# A minibinder against a cAMP-binding protein

The surface this binder covers is a stretch of helices and neighbouring loops, with greasy side chains set among serines and charged residues. It belongs to a cAMP-binding protein from unclassified Candidatus Peregrinibacteria, or possibly one domain of it. Every structure and binding call here is predicted, and none is measured.

Target sequence: MSDETQGAFANLKALPLFAAMSDEEIQKILSVAVLQFFPVNYTVIKEGDPGDAMYIIKKGNVEIFKGSEELAVHTTNMAVLSAGDVFGEMALVSDRPRNATARTIEECEIFVLKKSDFDALLSENSALAAKVSTDVIDRMKKNERI

Starting binder, 76 residues: MTREERRQKLIEILQEILEAIEEGGVEEYVSQSYLKTLIIAFLADMDDAEKFIAIVDRFGSDEVADAIRELLEELQ

This is the structural model for those sequences.
Amino acid sequence: MSDETQGAFANLKALPLFAAMSDEEIQKILSVAVLQFFPVNYTVIKEGDPGDAMYIIKKGNVEIFKGSEELAVHTTNMAVLSAGDVFGEMALVSDRPRNATARTIEECEIFVLKKSDFDALLSENSALAAKVSTDVIDRMKKNERI
Amino acid sequence: MTREERRQKLIEILQEILEAIEEGGVEEYVSQSYLKTLIIAFLADMDDAEKFIAIVDRFGSDEVADAIRELLEELQ
Repeated sequence: MSDETQGAFANLKALPLFAAMSDEEIQKILSVAVLQFFPVNYTVIKEGDPGDAMYIIKKGNVEIFKGSEELAVHTTNMAVLSAGDVFGEMALVSDRPRNATARTIEECEIFVLKKSDFDALLSENSALAAKVSTDVIDRMKKNERI
Repeated sequence: MTREERRQKLIEILQEILEAIEEGGVEEYVSQSYLKTLIIAFLADMDDAEKFIAIVDRFGSDEVADAIRELLEELQ
């Protein structure tokens, strides 16, 4: 298992969406993610856009904020994410538009897991689909923010 | 799992999602594409899956509860 796979593996298991999954199921999810390279100041997710992917940071830092990218004054910074951190995961099951902007603050290497590739995995594995559904139902009942 | 057991499991999942929506859950937690993925995952017979996928396609992305109600009517 490569170093980047090992770090992403651990951080995926920490997320509620993936917490009930076996090591083999997590490894399969990672196998369909594609490594991409992003320059500094690149908007990976824009608030209000439809979501179609989850992101796992291999290297670099990404800031999460609300408000205009062009008007940095009064922009609410919610977090700075680093290697091993995950963002955008609820796009895999939800139609909710992105509720924040994710922008690189240095050159980044980020694994991109497309919703279509995730759906293909679930369609081949009813046990995995059931585990994901249990988490989605739990979040809906608790009225948790995505 | 047998074909009937998979069908029953899908029914149970859809019922729980619908109950969560009706109890004040956020309908946007579940996308149309996710419903189709569940249908495919649990109904291995593609002829059955195509019928139920067509039901989902008749509804908009803001009508997931209505789609689930019709899916349940046909599944049960």

The binder meets the target through its first helix, a connecting loop and its second helix. Each step makes swaps in the parent, the best design so far, and is compared with it.

1. Y29V+F42Y+S61N. Binder Tyr29 lies against target Arg96, Arg139 and Met140 and hydrogen-bonds to the Glu144 backbone. Binder Phe42 covers target Ser126, Ala129 and Ala130, while Ser61 grazes target Asp95. Predicted binding is greatly reduced, so the parent stays. No reliable complex emerges. Valine may be too short to replace the tyrosine, though any of these swaps could contribute.

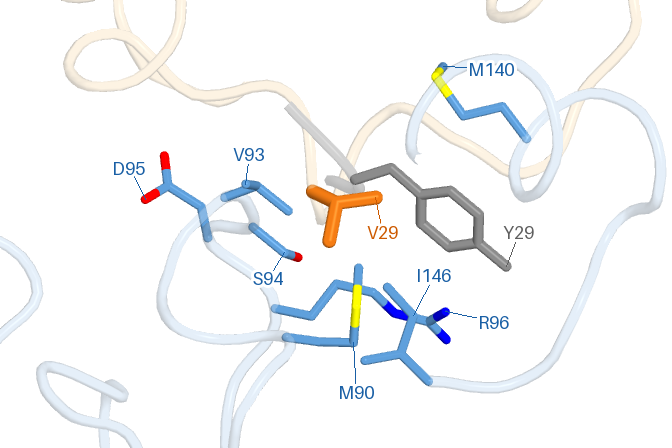
Y29V overlaid on the parent's pose near Asp95, Arg96 and Met140, with the old side chain gray, the new one orange and target residues blue. Throughout, dashed lines are the polar contacts of just the one model drawn; some don't hold up in repeat predictions, and the text doesn't count them.

2. I40M+A41V+F42E. Binder Ile40 and Ala41 rest on target Ser123, beside the patch under Phe42. The variant ranks far worse and is dropped. Its placement is uncertain, but putting a charge against the target's alanines is a plausible cost.

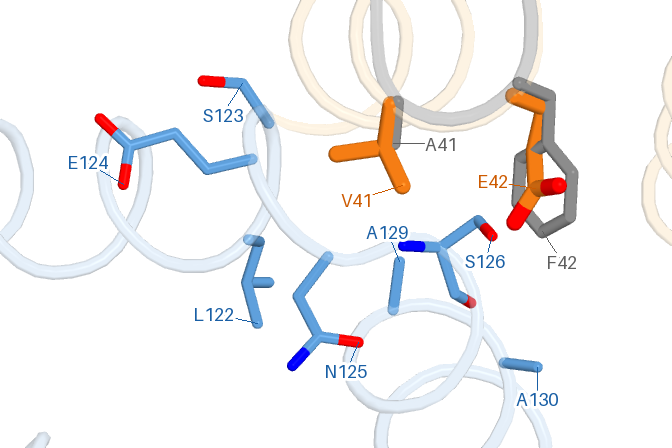
A41V+F42E overlaid on the parent's pose near target Ser123, Ser126, Ala129 and Ala130.

3. I21L+V26G+E28P. Binder Ile21 touches target Met140, and Val26 brushes Arg96, Met140 and Asn143. Binder Glu28 makes backbone hydrogen bonds with target Ser94 and Asp95 and touches Arg96. Predicted binding is essentially unchanged, and the parent is retained. Leu21 still meets Met140, Gly26 has no stable contact, and Pro28 loses the hydrogen bonds. A new salt bridge from binder Glu27 to target Arg96 may compensate.

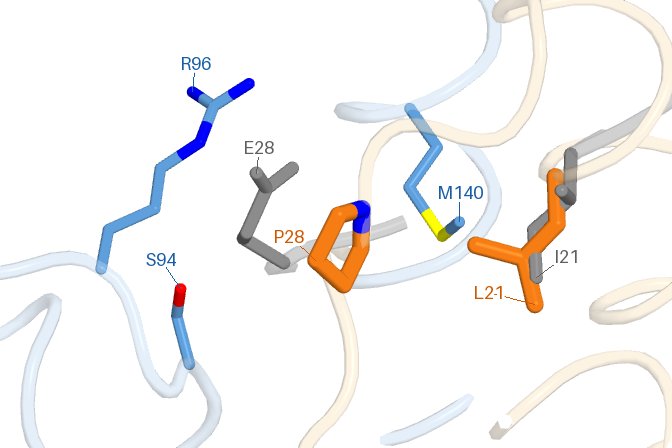
E28P+I21L with target Ser94, Arg96 and Met140.

4. I13A+S31Q+L38V. Binder Ile13 sits against target Ala130 and Ser133, and Leu38 skims Ala129 and Ser133. Binder Ser31 pairs its backbone with target Val93 and touches Asp95. The set is expected to hurt badly and is discarded. The model settles on no convincing arrangement. Shrinking the greasy residues may loosen the helices, or glutamine may crowd the loop.

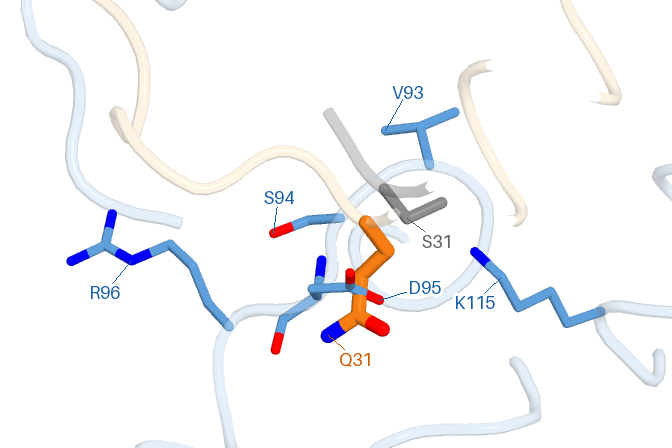
S31Q overlaid on the parent's pose near target Val93, Asp95 and Lys115.

5. E16A+G24K. In the binder's first helix, Glu16 leans on target Ile137 and Gly24 only just reaches Asn143. Predicted binding is improved, and this becomes the parent. Ala16 keeps the Ile137 contact, and Lys24 meets target Lys141. Removing a charge beside isoleucine could help, as could a longer reach at the helix end.

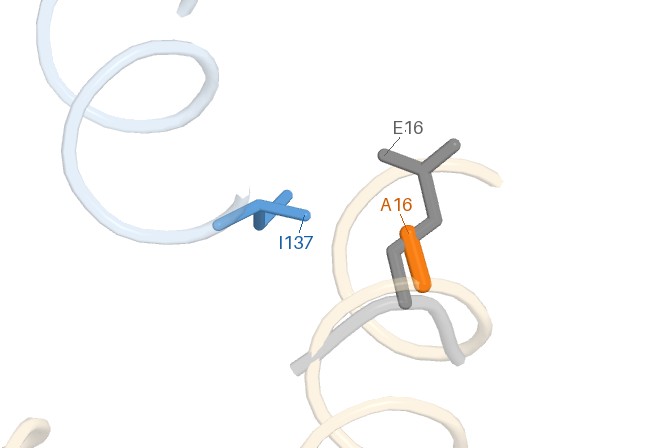
E16A with target Ile137.

6. I17F. Binder Ile17 contacts target Ile137 and Met140. The swap is predicted to improve binding and is carried forward. Phe17 keeps both partners and adds Ser133 and Val136, while binder Tyr34 gains target Leu122. This lone swap earns the credit, probably because the ring covers more of a largely hydrophobic helix face.

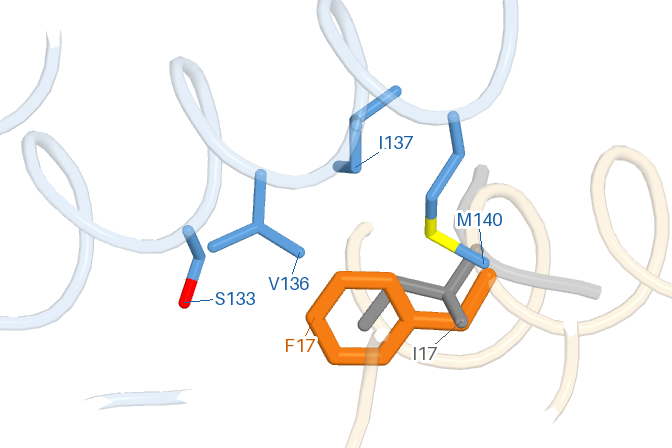
I17F with target Ser133, Val136, Ile137 and Met140.

7. A16E+Y29L+L38K. Binder Ala16 touches target Ile137, Tyr29 lies on Arg139 and Met140, and Leu38 sits at the margin of Ala129 and Ser133. The design ranks far worse and is set aside, with no dependable pose. Earlier parents tolerate Glu16, so suspicion falls more on losing the tyrosine or placing lysine in a possibly sheltered spot.

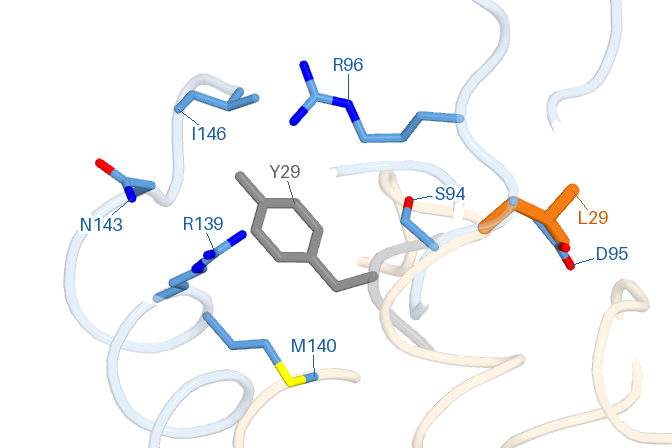
Y29L overlaid on the parent's pose near target Arg96, Arg139 and Met140.

8. Y34L+T37A+I40R. Binder Tyr34 contacts target Val93, Leu122 and Val132 and hydrogen-bonds to Ser133. Binder Thr37 meets target Asp119 and Leu122, and Ile40 meets Ser123. Together the swaps are expected to help, giving a new parent. Leu34 loses the hydrogen bonds and makes only light contact, while Ala37 and Arg40 keep the old partners. Binder Gln32 and Ser33 gain hydrogen bonds to target Asp95 and Asp119 respectively, and Leu38 settles against Ala129. Smaller side chains may let the helix seat more closely.

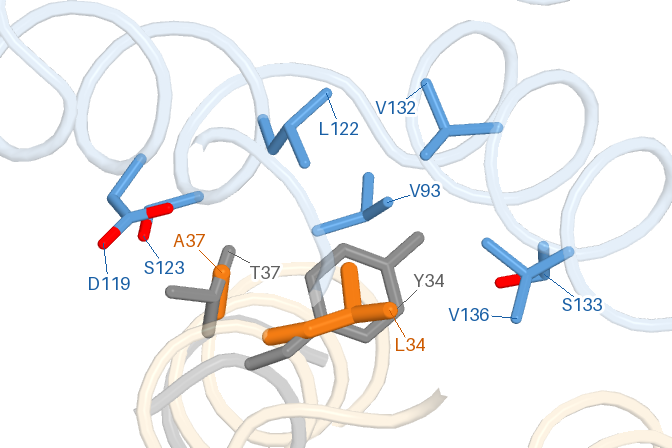
Y34L+T37A with target Val93, Asp119, Leu122 and Ser133.

9. L34F+A37Y+A41E. Binder Leu34 lightly touches target Val93, Leu122, Val132 and Val136. Binder Ala37 faces target Asp119 and Leu122, and Ala41 faces Ser123 and Ser126. Predicted binding is sharply reduced, and the parent stands. No trustworthy complex appears. Each swap adds bulk to the same helix face, which may force it off the target.

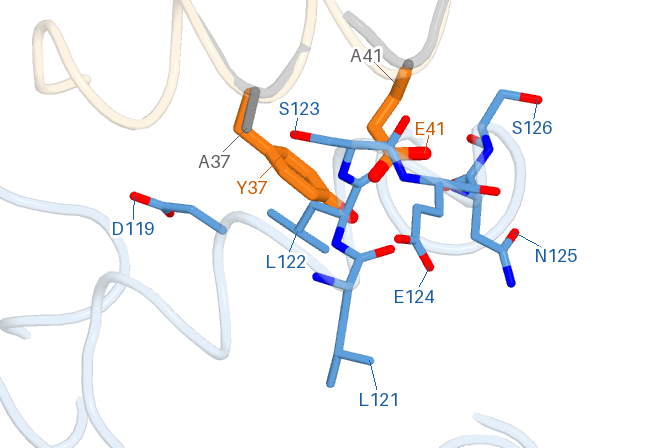
A41E+A37Y overlaid on the parent's pose near target Asp119, Leu122, Ser123 and Ser126.

10. A20N+Y29R+V30I. Binder Ala20 and Val30 both touch target Met140, while Tyr29 spans Arg96, Arg139, Met140 and Ile146. The variant ranks better and takes over as parent. Asn20 adds target Lys141, Ile30 adds Val136 and Ile146, and Arg29 forms backbone hydrogen bonds with Asp95 and Ile146. Binder Glu28 trades target Ser94 and Arg96 for Met140, which Lys24 also reaches. The loop seems to find a better fit, though no single swap can be credited.

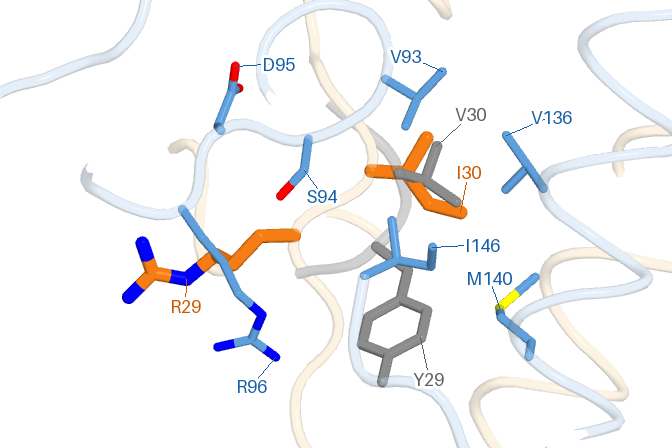
Y29R+V30I near target Asp95, Val136, Met140 and Ile146, with the old binder overlaid on the new pose.

11. K24N. Binder Lys24 rests on target Met140 and hydrogen-bonds to the Glu144 backbone. The swap is predicted to impair binding, so lysine stays. Asn24 bonds to the Met140 backbone instead, binder Glu28 and Arg29 lose their hydrogen bonds to target Ile146, and Leu34 loses Val132. Lysine's length probably helps hold the target's tail against the binder loop.

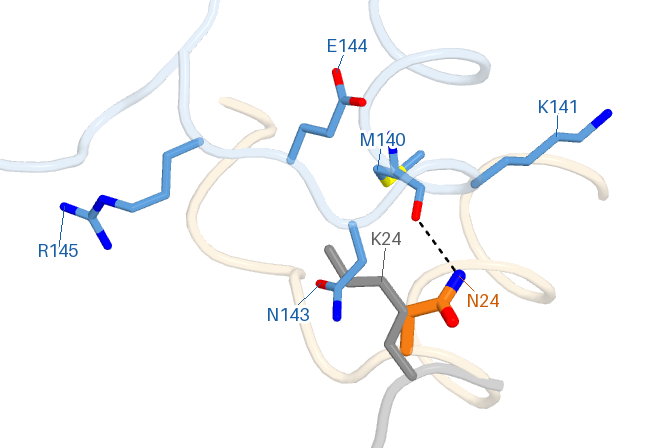
K24N with target Met140, Lys141 and Glu144.

12. S33A+L34E+A37R. Binder Ser33 hydrogen-bonds to target Asp119, Ala37 touches the same residue, and Leu34 contacts Val93 and Val132. This combination is expected to hurt greatly and is not kept. Its pose is unresolved. Likely costs include the missing hydroxyl, a charge among valines and a long arginine in a tight space.

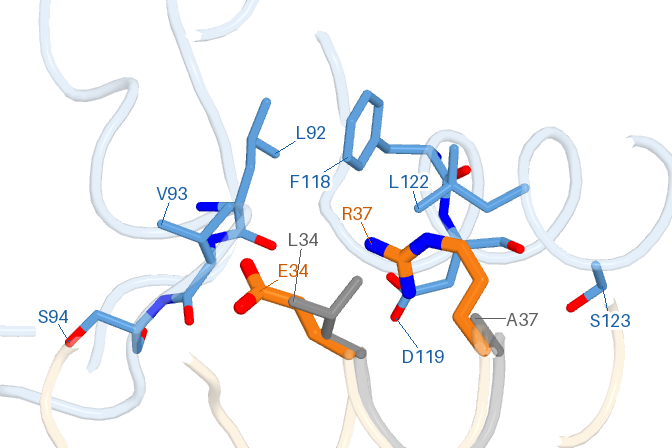
A37R+L34E overlaid on the parent's pose near target Val93, Asp119 and Leu122.

13. I13M+E28M+R29K. Binder Ile13 touches target Ser133, Glu28 touches Met140 and bonds to the Ile146 backbone, and Arg29 pairs its backbone with Asp95 and Ile146. The result ranks far worse, leaving the parent in place. Met13 keeps its contact and Lys29 still pairs with Asp95, but the hydrogen bonds to Ile146 vanish. Binder Lys24 loses target Met140 and Glu144, and Ile30 loses Met140. Again, the hold on the tail appears weakened.

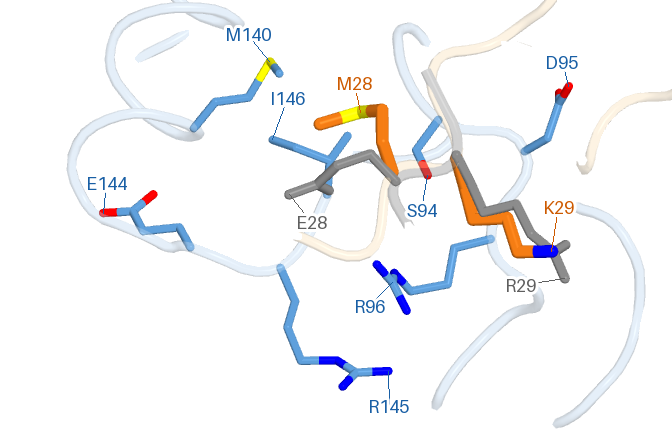
R29K+E28M with target Asp95, Arg96, Met140 and Ile146.

14. I21L+I30G+A37I. Binder Ile21 grazes target Met140, Ile30 nestles among Val136, Met140 and Ile146, and Ala37 meets Asp119. Predicted binding is much reduced, with no credible pose, and the swaps are dropped. Leu21 is tolerated in step 3, so the likelier causes are a cavity at Gly30 and crowding at Ile37.

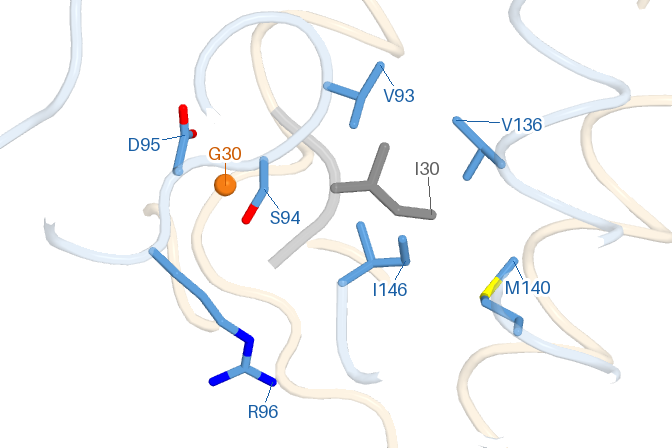
I30G overlaid on the parent's pose near target Val136, Met140 and Ile146.

15. L34F+A37T. Binder Leu34 lies against target Val93 and Val132, and Ala37 against Asp119. The pair is predicted to impair binding severely, and the parent remains. Phe34 adds target Val136, Thr37 adds Leu122, and Ser33 bonds to Lys115. However, binder Phe17 and Lys24 lose target Met140, and Lys24 loses Glu144. Earlier parents carry tyrosine and threonine here, so bulk is possible, but it may now shift the first helix away.

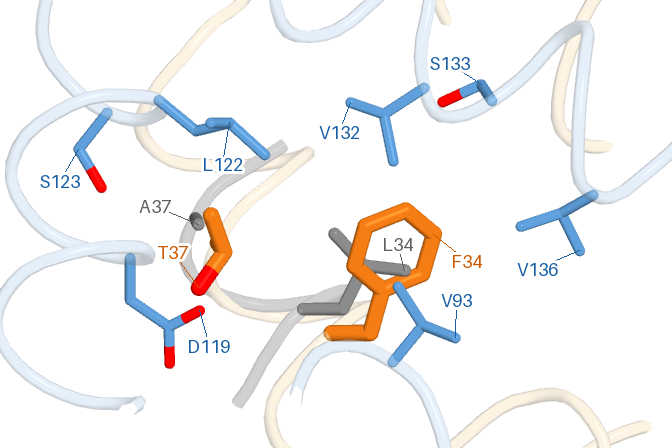
L34F+A37T with target Val93, Asp119, Val132 and Val136.

16. A41Q. Binder Ala41 sits against target Ser123 and Ser126. The variant ranks worse, so alanine is kept. Gln41 adds target Asn125 and Ala129 and hydrogen-bonds to the Glu124 and Asn125 backbones, while binder Phe42 loses Ala130. The longer side chain may displace its neighbour, though the contacts do not fully explain the decline.

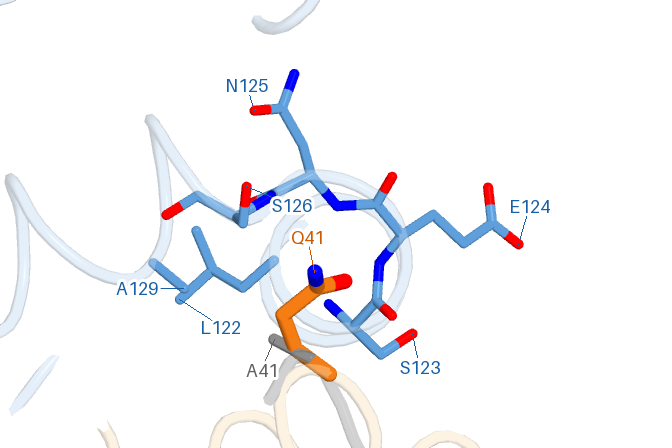
A41Q with target Ser123, Glu124, Asn125 and Ser126.

The best design is the one from step 10, which accumulates the swaps of steps 5, 6, 8 and 10. It ranks far better than the start, and its interface is predicted with confidence.

Final binder: MTREERRQKLIEILQAFLENIEEKGVEERISQSLLKALIRAFLADMDDAEKFIAIVDRFGSDEVADAIRELLEELQ

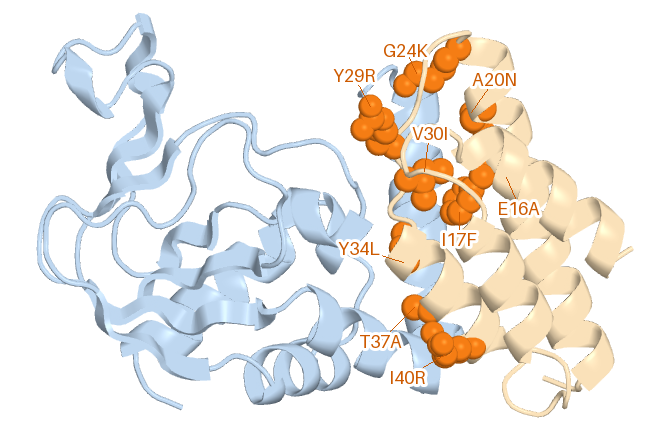
The final complex, with the target pale blue, the binder pale orange and side chains that differ from the start as orange spheres.

The predictions favor hydrophobic cover for target Val136, Ile137 and Met140, supplied by binder Phe17 and Ile30. They favor a long lysine at binder position 24, reaching the target Glu144 backbone, and a loop whose Arg29 and Ser31 pair with the backbone of target Asp95, Ile146 and Val93. On the second helix, they favor a hydroxyl at 33 for target Asp119, leucine at 34 for Val93 and Val132, and alanines at 37 and 41, with Leu38 and Phe42 covering the patch around target Ala129.

The evidence is cleanest for binder Phe17, Lys24 and Ala41, each tested alone, while the rest is inferred from grouped swaps and contacts. The predictions argue against charges on the greasy patches, extra bulk beneath the second helix, and new contacts that cost the binder its hold on target Met140 and the tail beyond it.